Student: The target is Sensors of blue-light using FAD, from Actinomycetes.

Target sequence: MRMEPGMTHSLMYSSAAAFALDDREVAALLADSRRRNAENGVTGMLVYIRVDDERCAFLQVLEGPEASVEQTYARIAGDELHTDLTVLSRGPVAQRRFAGWSMRFAALPGDDLLDASGRGDADPFQLLRDGAAMERVLAALGAE

Starting minibinder: NKLEERVEDAKEIVQDFIDDSKGMSKEQILKDILQMYEDFRQLFSDFEDDNLIEVLKWALEKLQ

The predicted pose of the binder on its target:
Amino acid sequence: MRMEPGMTHSLMYSSAAAFALDDREVAALLADSRRRNAENGVTGMLVYIRVDDERCAFLQVLEGPEASVEQTYARIAGDELHTDLTVLSRGPVAQRRFAGWSMRFAALPGDDLLDASGRGDADPFQLLRDGAAMERVLAALGAE
Amino acid sequence: NKLEERVEDAKEIVQDFIDDSKGMSKEQILKDILQMYEDFRQLFSDFEDDNLIEVLKWALEKLQ
Repeated sequence: MRMEPGMTHSLMYSSAAAFALDDREVAALLADSRRRNAENGVTGMLVYIRVDDERCAFLQVLEGPEASVEQTYARIAGDELHTDLTVLSRGPVAQRRFAGWSMRFAALPGDDLLDASGRGDADPFQLLRDGAAMERVLAALGAE
Repeated sequence: NKLEERVEDAKEIVQDFIDDSKGMSKEQILKDILQMYEDFRQLFSDFEDDNLIEVLKWALEKLQ
């Protein structure tokens, strides 16, 4: 993959949550992430998936300067909240998908994840490892 | 009650965000607070429009 000056770095990953978060804890996580992203020139989207009452997962896109995006991902990968991390795509893109969004946010039940992916019969955790499926989910959410 | 506690939780989150964002412009802080409004709408399903507006009005007073 060729790197051009001035291109934006994009990284998409999924993870399982190692423990349950209540709604207040998710809101606080988002506020912290949004602040850090704004300070570092990072934009993106976070999809929070409630698979069931006890299991949650994340799908996230981070965009910005390569150093900022990679440092942000390294912090996430070292955080005890995230397990089973899968990098679904990584590299330069011609332009940001989420310009103007320090962190766009969507909360989805597991069934809505399946529906948005076009894979209504799949296991949600397996689906989170499928980059093409997750691109369909992002497209369905980003049509707004 | 539980709803009042959720409203106070939202205000606390916004207050912490403002306090931690001293290096950001007021324009960027306001933009991010408006995005947090959408977070609360999605996460706190028992919030009504009046609860969300209360948090937003409170946040705008804190930025002055």

Tutor: Every structure and binding outcome here is computed rather than measured.

Student: What does E12F/Q35A/F44L do to the binder?

Tutor: It is predicted to bind much more weakly, with no reliable placement. Originally, binder Glu12 forms a salt bridge with target Arg24, Gln35 hydrogen-bonds to target Arg34 and Gly100, and Phe44 rests against target Asp23 and Arg24. Phenylalanine and alanine cannot supply those polar links, which may explain the loss. The starting design remains our template, the best so far.

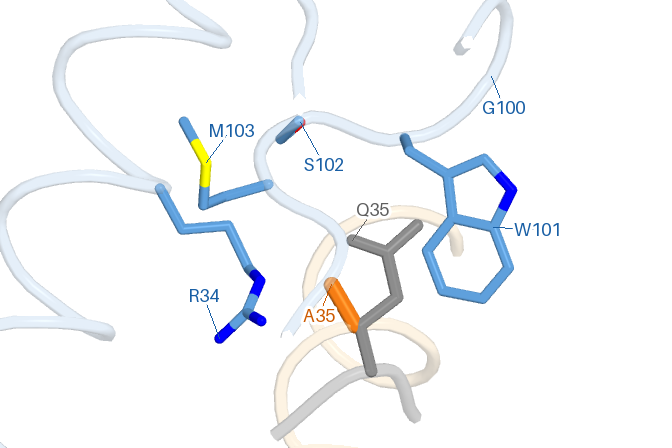
Q35A overlaid on the earlier pose near target Arg34 and Gly100, with the old side chain gray, the new orange and target residues blue. In every panel, a dashed line is a polar contact in that particular model; the text follows the consensus of the predictions, so the two can differ.

Student: What about D39E/Q42E/L43R, in the second helix?

Tutor: Much weaker binding is predicted, and the pose is uncertain. In the template, Asp39 pairs with target Arg34, Gln42 hydrogen-bonds to the target backbone at Phe105 and Ala107, and Leu43 nestles among target Val26, Ala27, Tyr48 and Phe105. Arginine probably suits that greasy patch poorly.

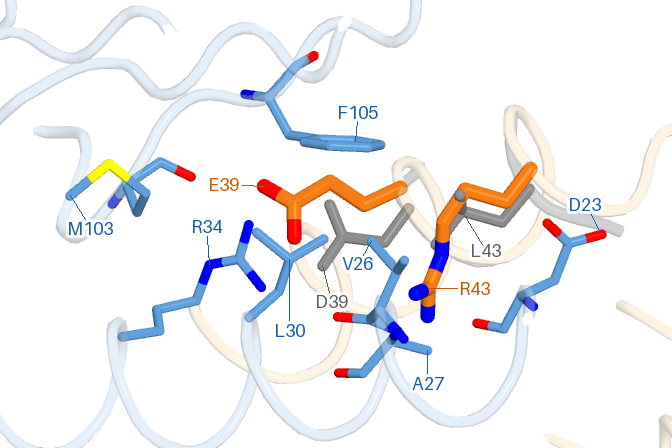
L43R and D39E overlaid on the earlier pose, near target Val26, Arg34 and Phe105.

Student: And R6Q/S21H/K31L/D39L?

Tutor: This variant is predicted to bind far more weakly and finds no convincing position. The swaps remove the charges that pair binder Arg6 with target Asp23 and binder Asp39 with target Arg34. Leucine also cannot reproduce binder Lys31's hydrogen bond to the target's Gly100 backbone.

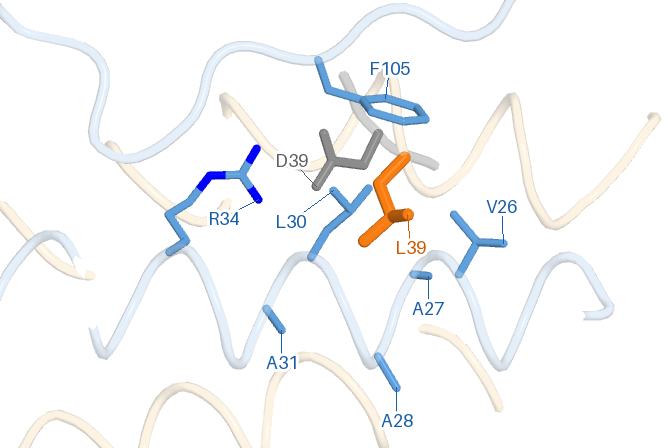
D39L overlaid on the earlier pose, near target Leu30, Arg34 and Phe105.

Student: How does M36E/D39E/F40G/L43M fare?

Tutor: It should bind much more weakly, according to the prediction, and its placement is unclear. Binder Met36 lies against target Ala31 and Arg34, and binder Phe40 covers target Ala27. Adding charge and removing a ring probably spoils that packing, and glycine may loosen the helix.

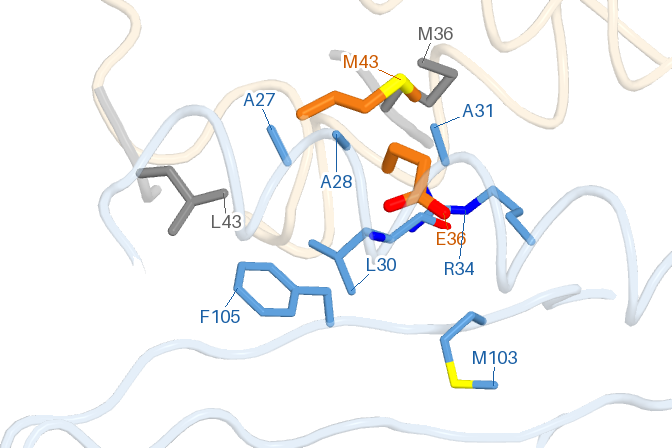
L43M and M36E overlaid on the earlier pose, near target Ala27, Ala31 and Phe105.

Student: What happens with I13L/F17L, in the first helix?

Tutor: Predicted binding is much weaker. Binder residue 13 keeps target Arg24 and Ala28 but loses Ala27, while residue 17 gives up target Ala31 and Arg35. Binder Met24 and Gln28 also lose target Ala38. Both replacements are hydrophobic, so shape seems to matter.

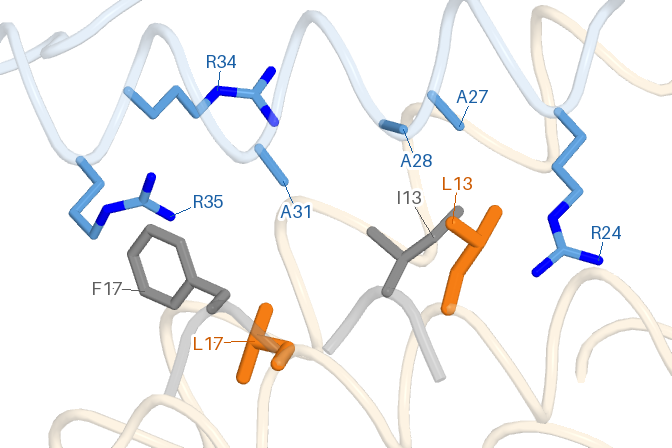
I13L and F17L beside target Ala27, Ala28, Ala31 and Arg35.

Student: And the step R6E/K31L/D32S/F40I?

Tutor: That design is expected to bind far more weakly. Binder positions 6, 31 and 40 let go of target Asp23, Gly100 and Ala27, respectively. Binder Ser32 only grazes target Arg34 and lacks the aspartate's hydrogen bond to target Ser102. The losses span both helices, so no single swap can be blamed.

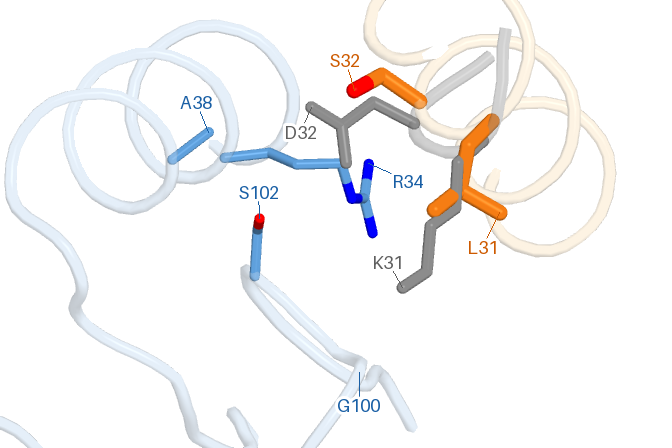
D32S and K31L beside target Arg34, Gly100 and Ser102.

Student: What does F17I/D20G/Q28R give?

Tutor: Much weaker predicted binding, without a trustworthy pose. Binder Phe17 and Asp20 both lean on target Arg35, and smaller residues may leave it uncovered. Binder Gln28 touches target Ala38 and hydrogen-bonds to Ser102, where arginine might fit poorly.

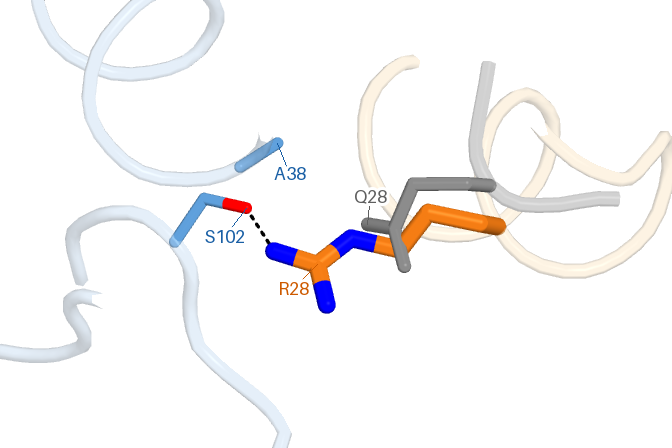
Q28R beside target Ala38 and Ser102.

Student: How about E12A/D32N/D46E?

Tutor: This one is predicted to bind more tightly, and it becomes the template. The contacts don't explain why. Binder Asn32 touches target Arg34 and hydrogen-bonds to Ser102 just as aspartate does, Ala12 forfeits the salt bridge to target Arg24, and binder position 46 has no lasting contact either way.

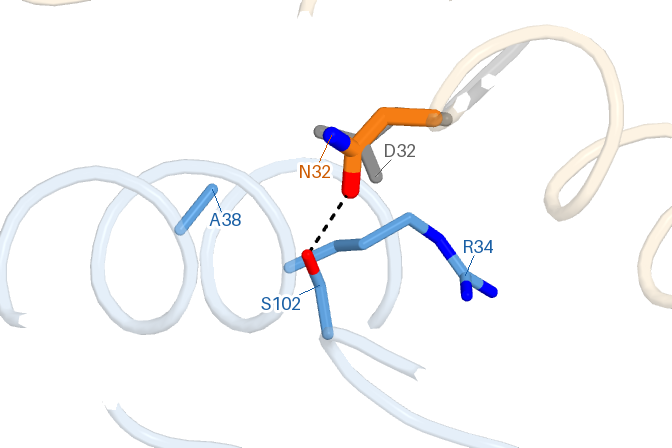
D32N beside target Arg34, Ala38 and Ser102.

Student: On that template, what does F17L/K22Y/K31I/D39L do?

Tutor: The variant is predicted to bind much more weakly, with no settled placement. Binder Lys22 has no steady contact to lose. Likelier causes are the removal of binder Phe17's ring from target Ala31, Arg34 and Arg35, and of the polar groups holding target Gly100 and Arg34.

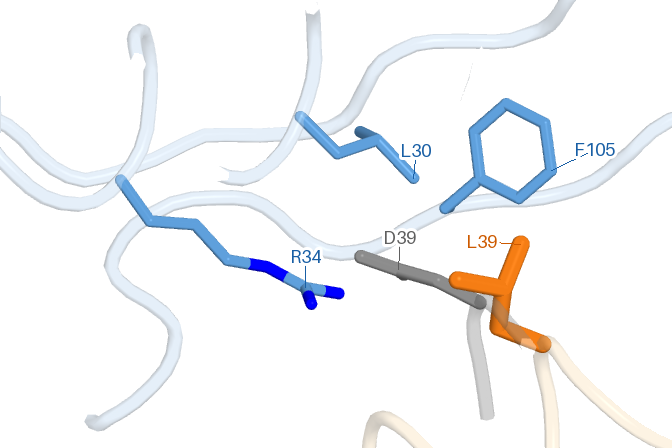
D39L beside target Leu30, Arg34 and Phe105.

Student: And D9S/M24R/Q28A/N32M?

Tutor: Computed binding is far weaker, and the pose is unreliable. Serine cannot keep binder Asp9's salt bridge to target Arg24, and methionine is a poor substitute for binder Asn32's hydrogen bond to target Ser102. Binder Arg24 might also repel target Arg35.

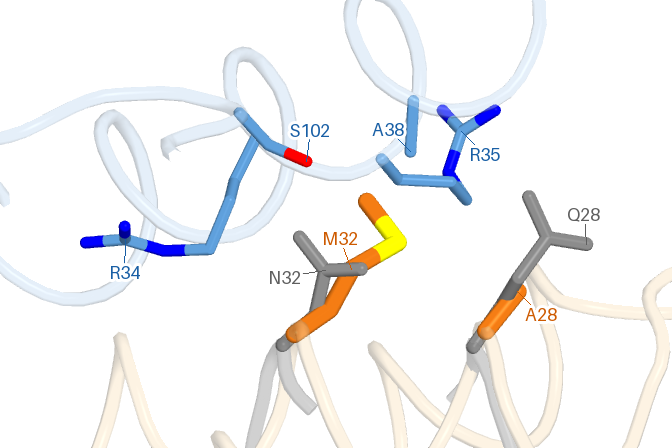
N32M and Q28A overlaid on the earlier pose, near target Arg34, Ala38 and Ser102.

Student: What comes of I13V/D39N?

Tutor: It is predicted to bind much more weakly, with no dependable pose. Valine shortens binder Ile13, which rests on target Ala27 and Ala28. Asparagine keeps roughly the shape of binder Asp39 but lacks the charge for target Arg34. Either small change could be responsible.

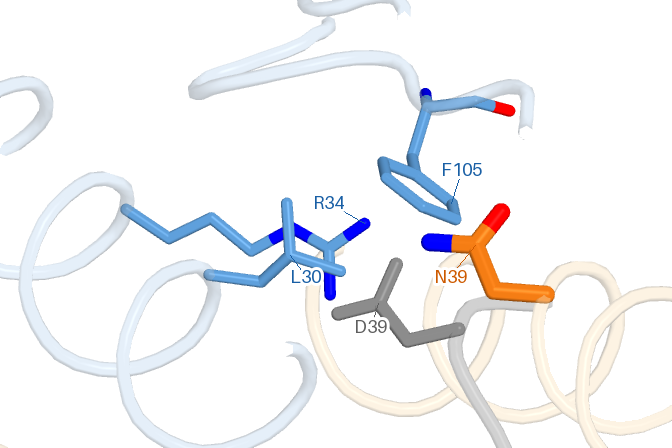
D39N beside target Leu30, Arg34 and Phe105.

Student: And F17K/M24Y/Q35Y?

Tutor: The prediction is much weaker binding and an unresolved placement. Lysine at binder position 17 would bring positive charge toward target Arg34 and Arg35. Tyrosine may be too bulky where binder Gln35 hydrogen-bonds to target Arg34 and the backbone of Gly100 and Ser102.

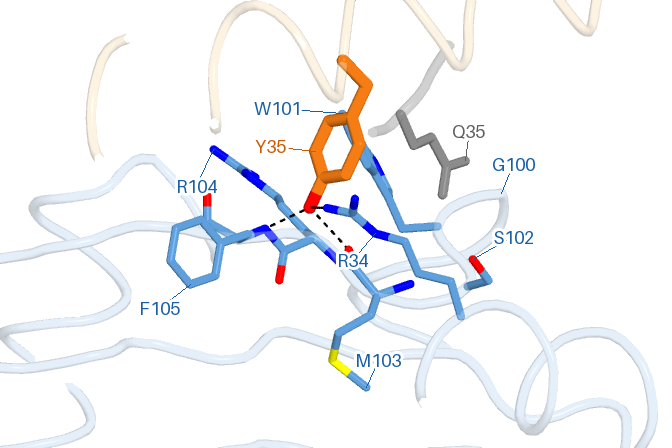
Q35Y beside target Arg34, Gly100, Trp101 and Ser102.

Student: How does I13L/K31H turn out?

Tutor: It is expected to bind far more weakly. Binder Leu13 again loses target Ala27, and His31 merely brushes target Gly100, without lysine's hydrogen bond. Binder Phe17 also loses target Ala31, and Asp39 loses target Phe105, suggesting a wider shift in fit.

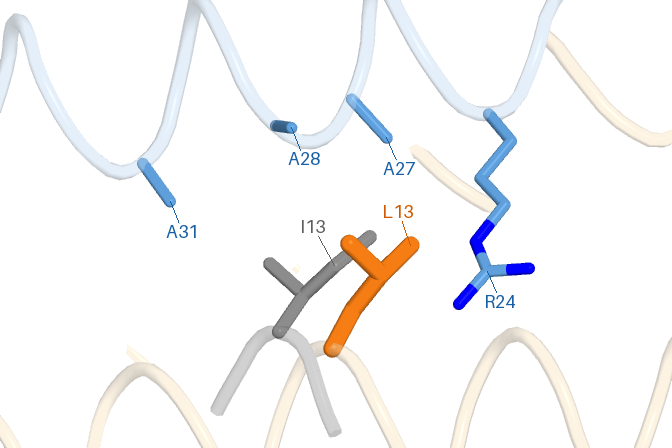
I13L beside target Arg24, Ala27 and Ala28.

Student: What about M36F/F40V/L43Y?

Tutor: Modelled binding is much weaker, with no clear pose. These binder positions cover target Val26, Ala27, Ala31 and Phe105. Rings at 36 and 43 may crowd that surface, while valine at 40 may fall short of it.

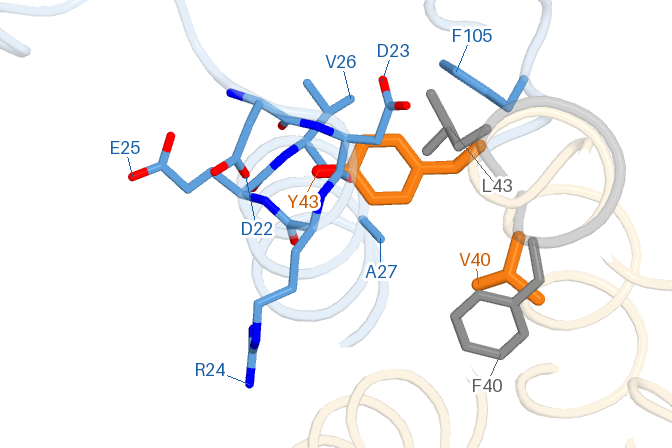
L43Y and F40V overlaid on the earlier pose, near target Val26, Ala27 and Phe105.

Student: And the step A12E/Q35E?

Tutor: The design is predicted to bind more tightly, so both swaps enter the template. Binder Glu12 restores the salt bridge to target Arg24. Binder Glu35 forms a salt bridge with target Arg34 in place of glutamine's hydrogen bond, and its backbone partners shift from target Gly100 and Ser102 to Ser102 and Met103. Both acids plausibly help, though their effects cannot be separated.

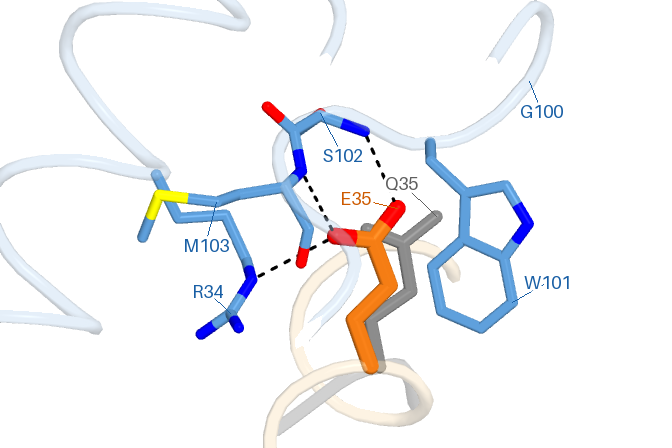
Q35E beside target Arg34, Ser102 and Met103.

Student: What does I13V/E35W/D39A/L43F do?

Tutor: It gives far weaker predicted binding and no credible placement. Both binder acids that pair with target Arg34 disappear, a likely cause. Phenylalanine may also overfill binder Leu43's site by target Tyr48 and Phe105.

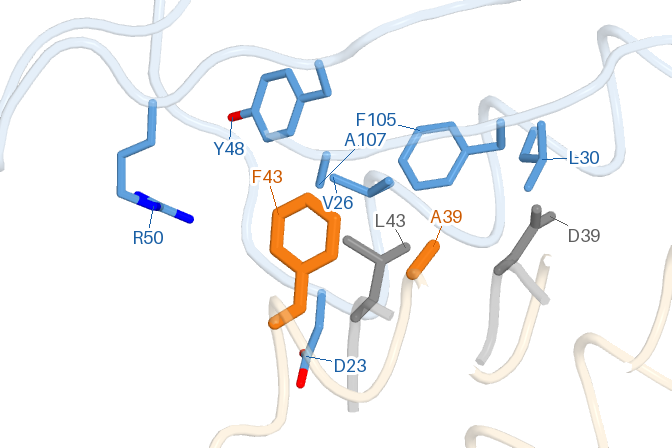
L43F and D39A beside target Val26, Leu30, Tyr48 and Phe105.

Student: And E8Q/M24F/Y37L/F47L?

Tutor: This variant is predicted to bind more tightly and becomes the template. In the binder's loop, Met24 touches only target Ala38, whereas Phe24 spreads across target Arg35, Ala38 and Glu39. That broader packing may help. The other swapped positions make no steady target contact before or after, but could act through the binder's fold.

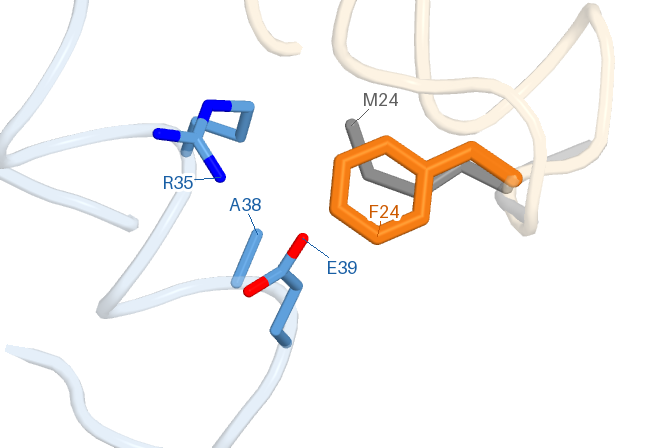
M24F beside target Arg35, Ala38 and Glu39.

Student: Which design is best overall?

Tutor: That latest template, carrying E8Q/M24F/D32N/Q35E/Y37L/D46E/F47L. It is predicted to bind much more tightly than the start, with a confidently modelled interface.

Its sequence: NKLEERVQDAKEIVQDFIDDSKGFSKEQILKNILEMLEDFRQLFSELEDDNLIEVLKWALEKLQ

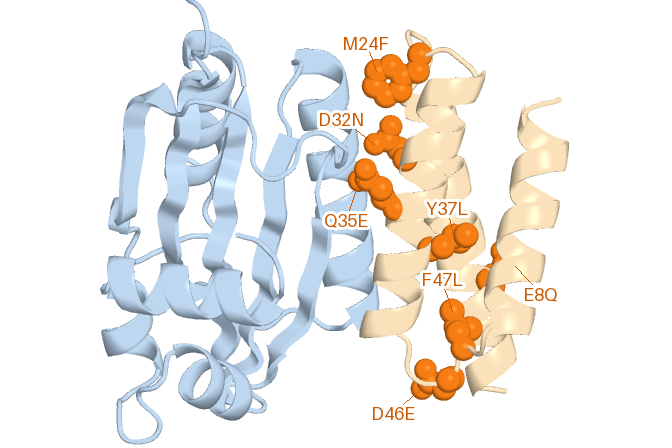
The final complex, with the target pale blue, the binder pale orange and side chains that differ from the start as orange spheres.

Student: So what does this target want from a binder?

Tutor: The predictions favor acids facing its arginines: binder Asp9 and Glu12 for target Arg24, and binder Glu35 and Asp39 for target Arg34. Glu12 appears negotiable, since one improving step removes it.

They also favor closely fitted hydrophobic side chains along the target's helix: binder Ile13, Phe40, Leu43 and Phe44 around target Ala27, Met36 on target Ala31, and Phe17 and Phe24 by target Arg35. Alongside these, polar binder residues Lys31, Asn32, Glu35 and Gln42 hydrogen-bond to the target stretch from Ser102 to Ala107.

The swaps come in groups, so individual preferences are inferences. Still, the predictions argue against replacing binder Asp39, even with glutamate or asparagine, against reshaping Ile13, Phe17, Met36, Phe40 or Leu43, and against greasy or aromatic side chains at binder positions 31, 32 and 35.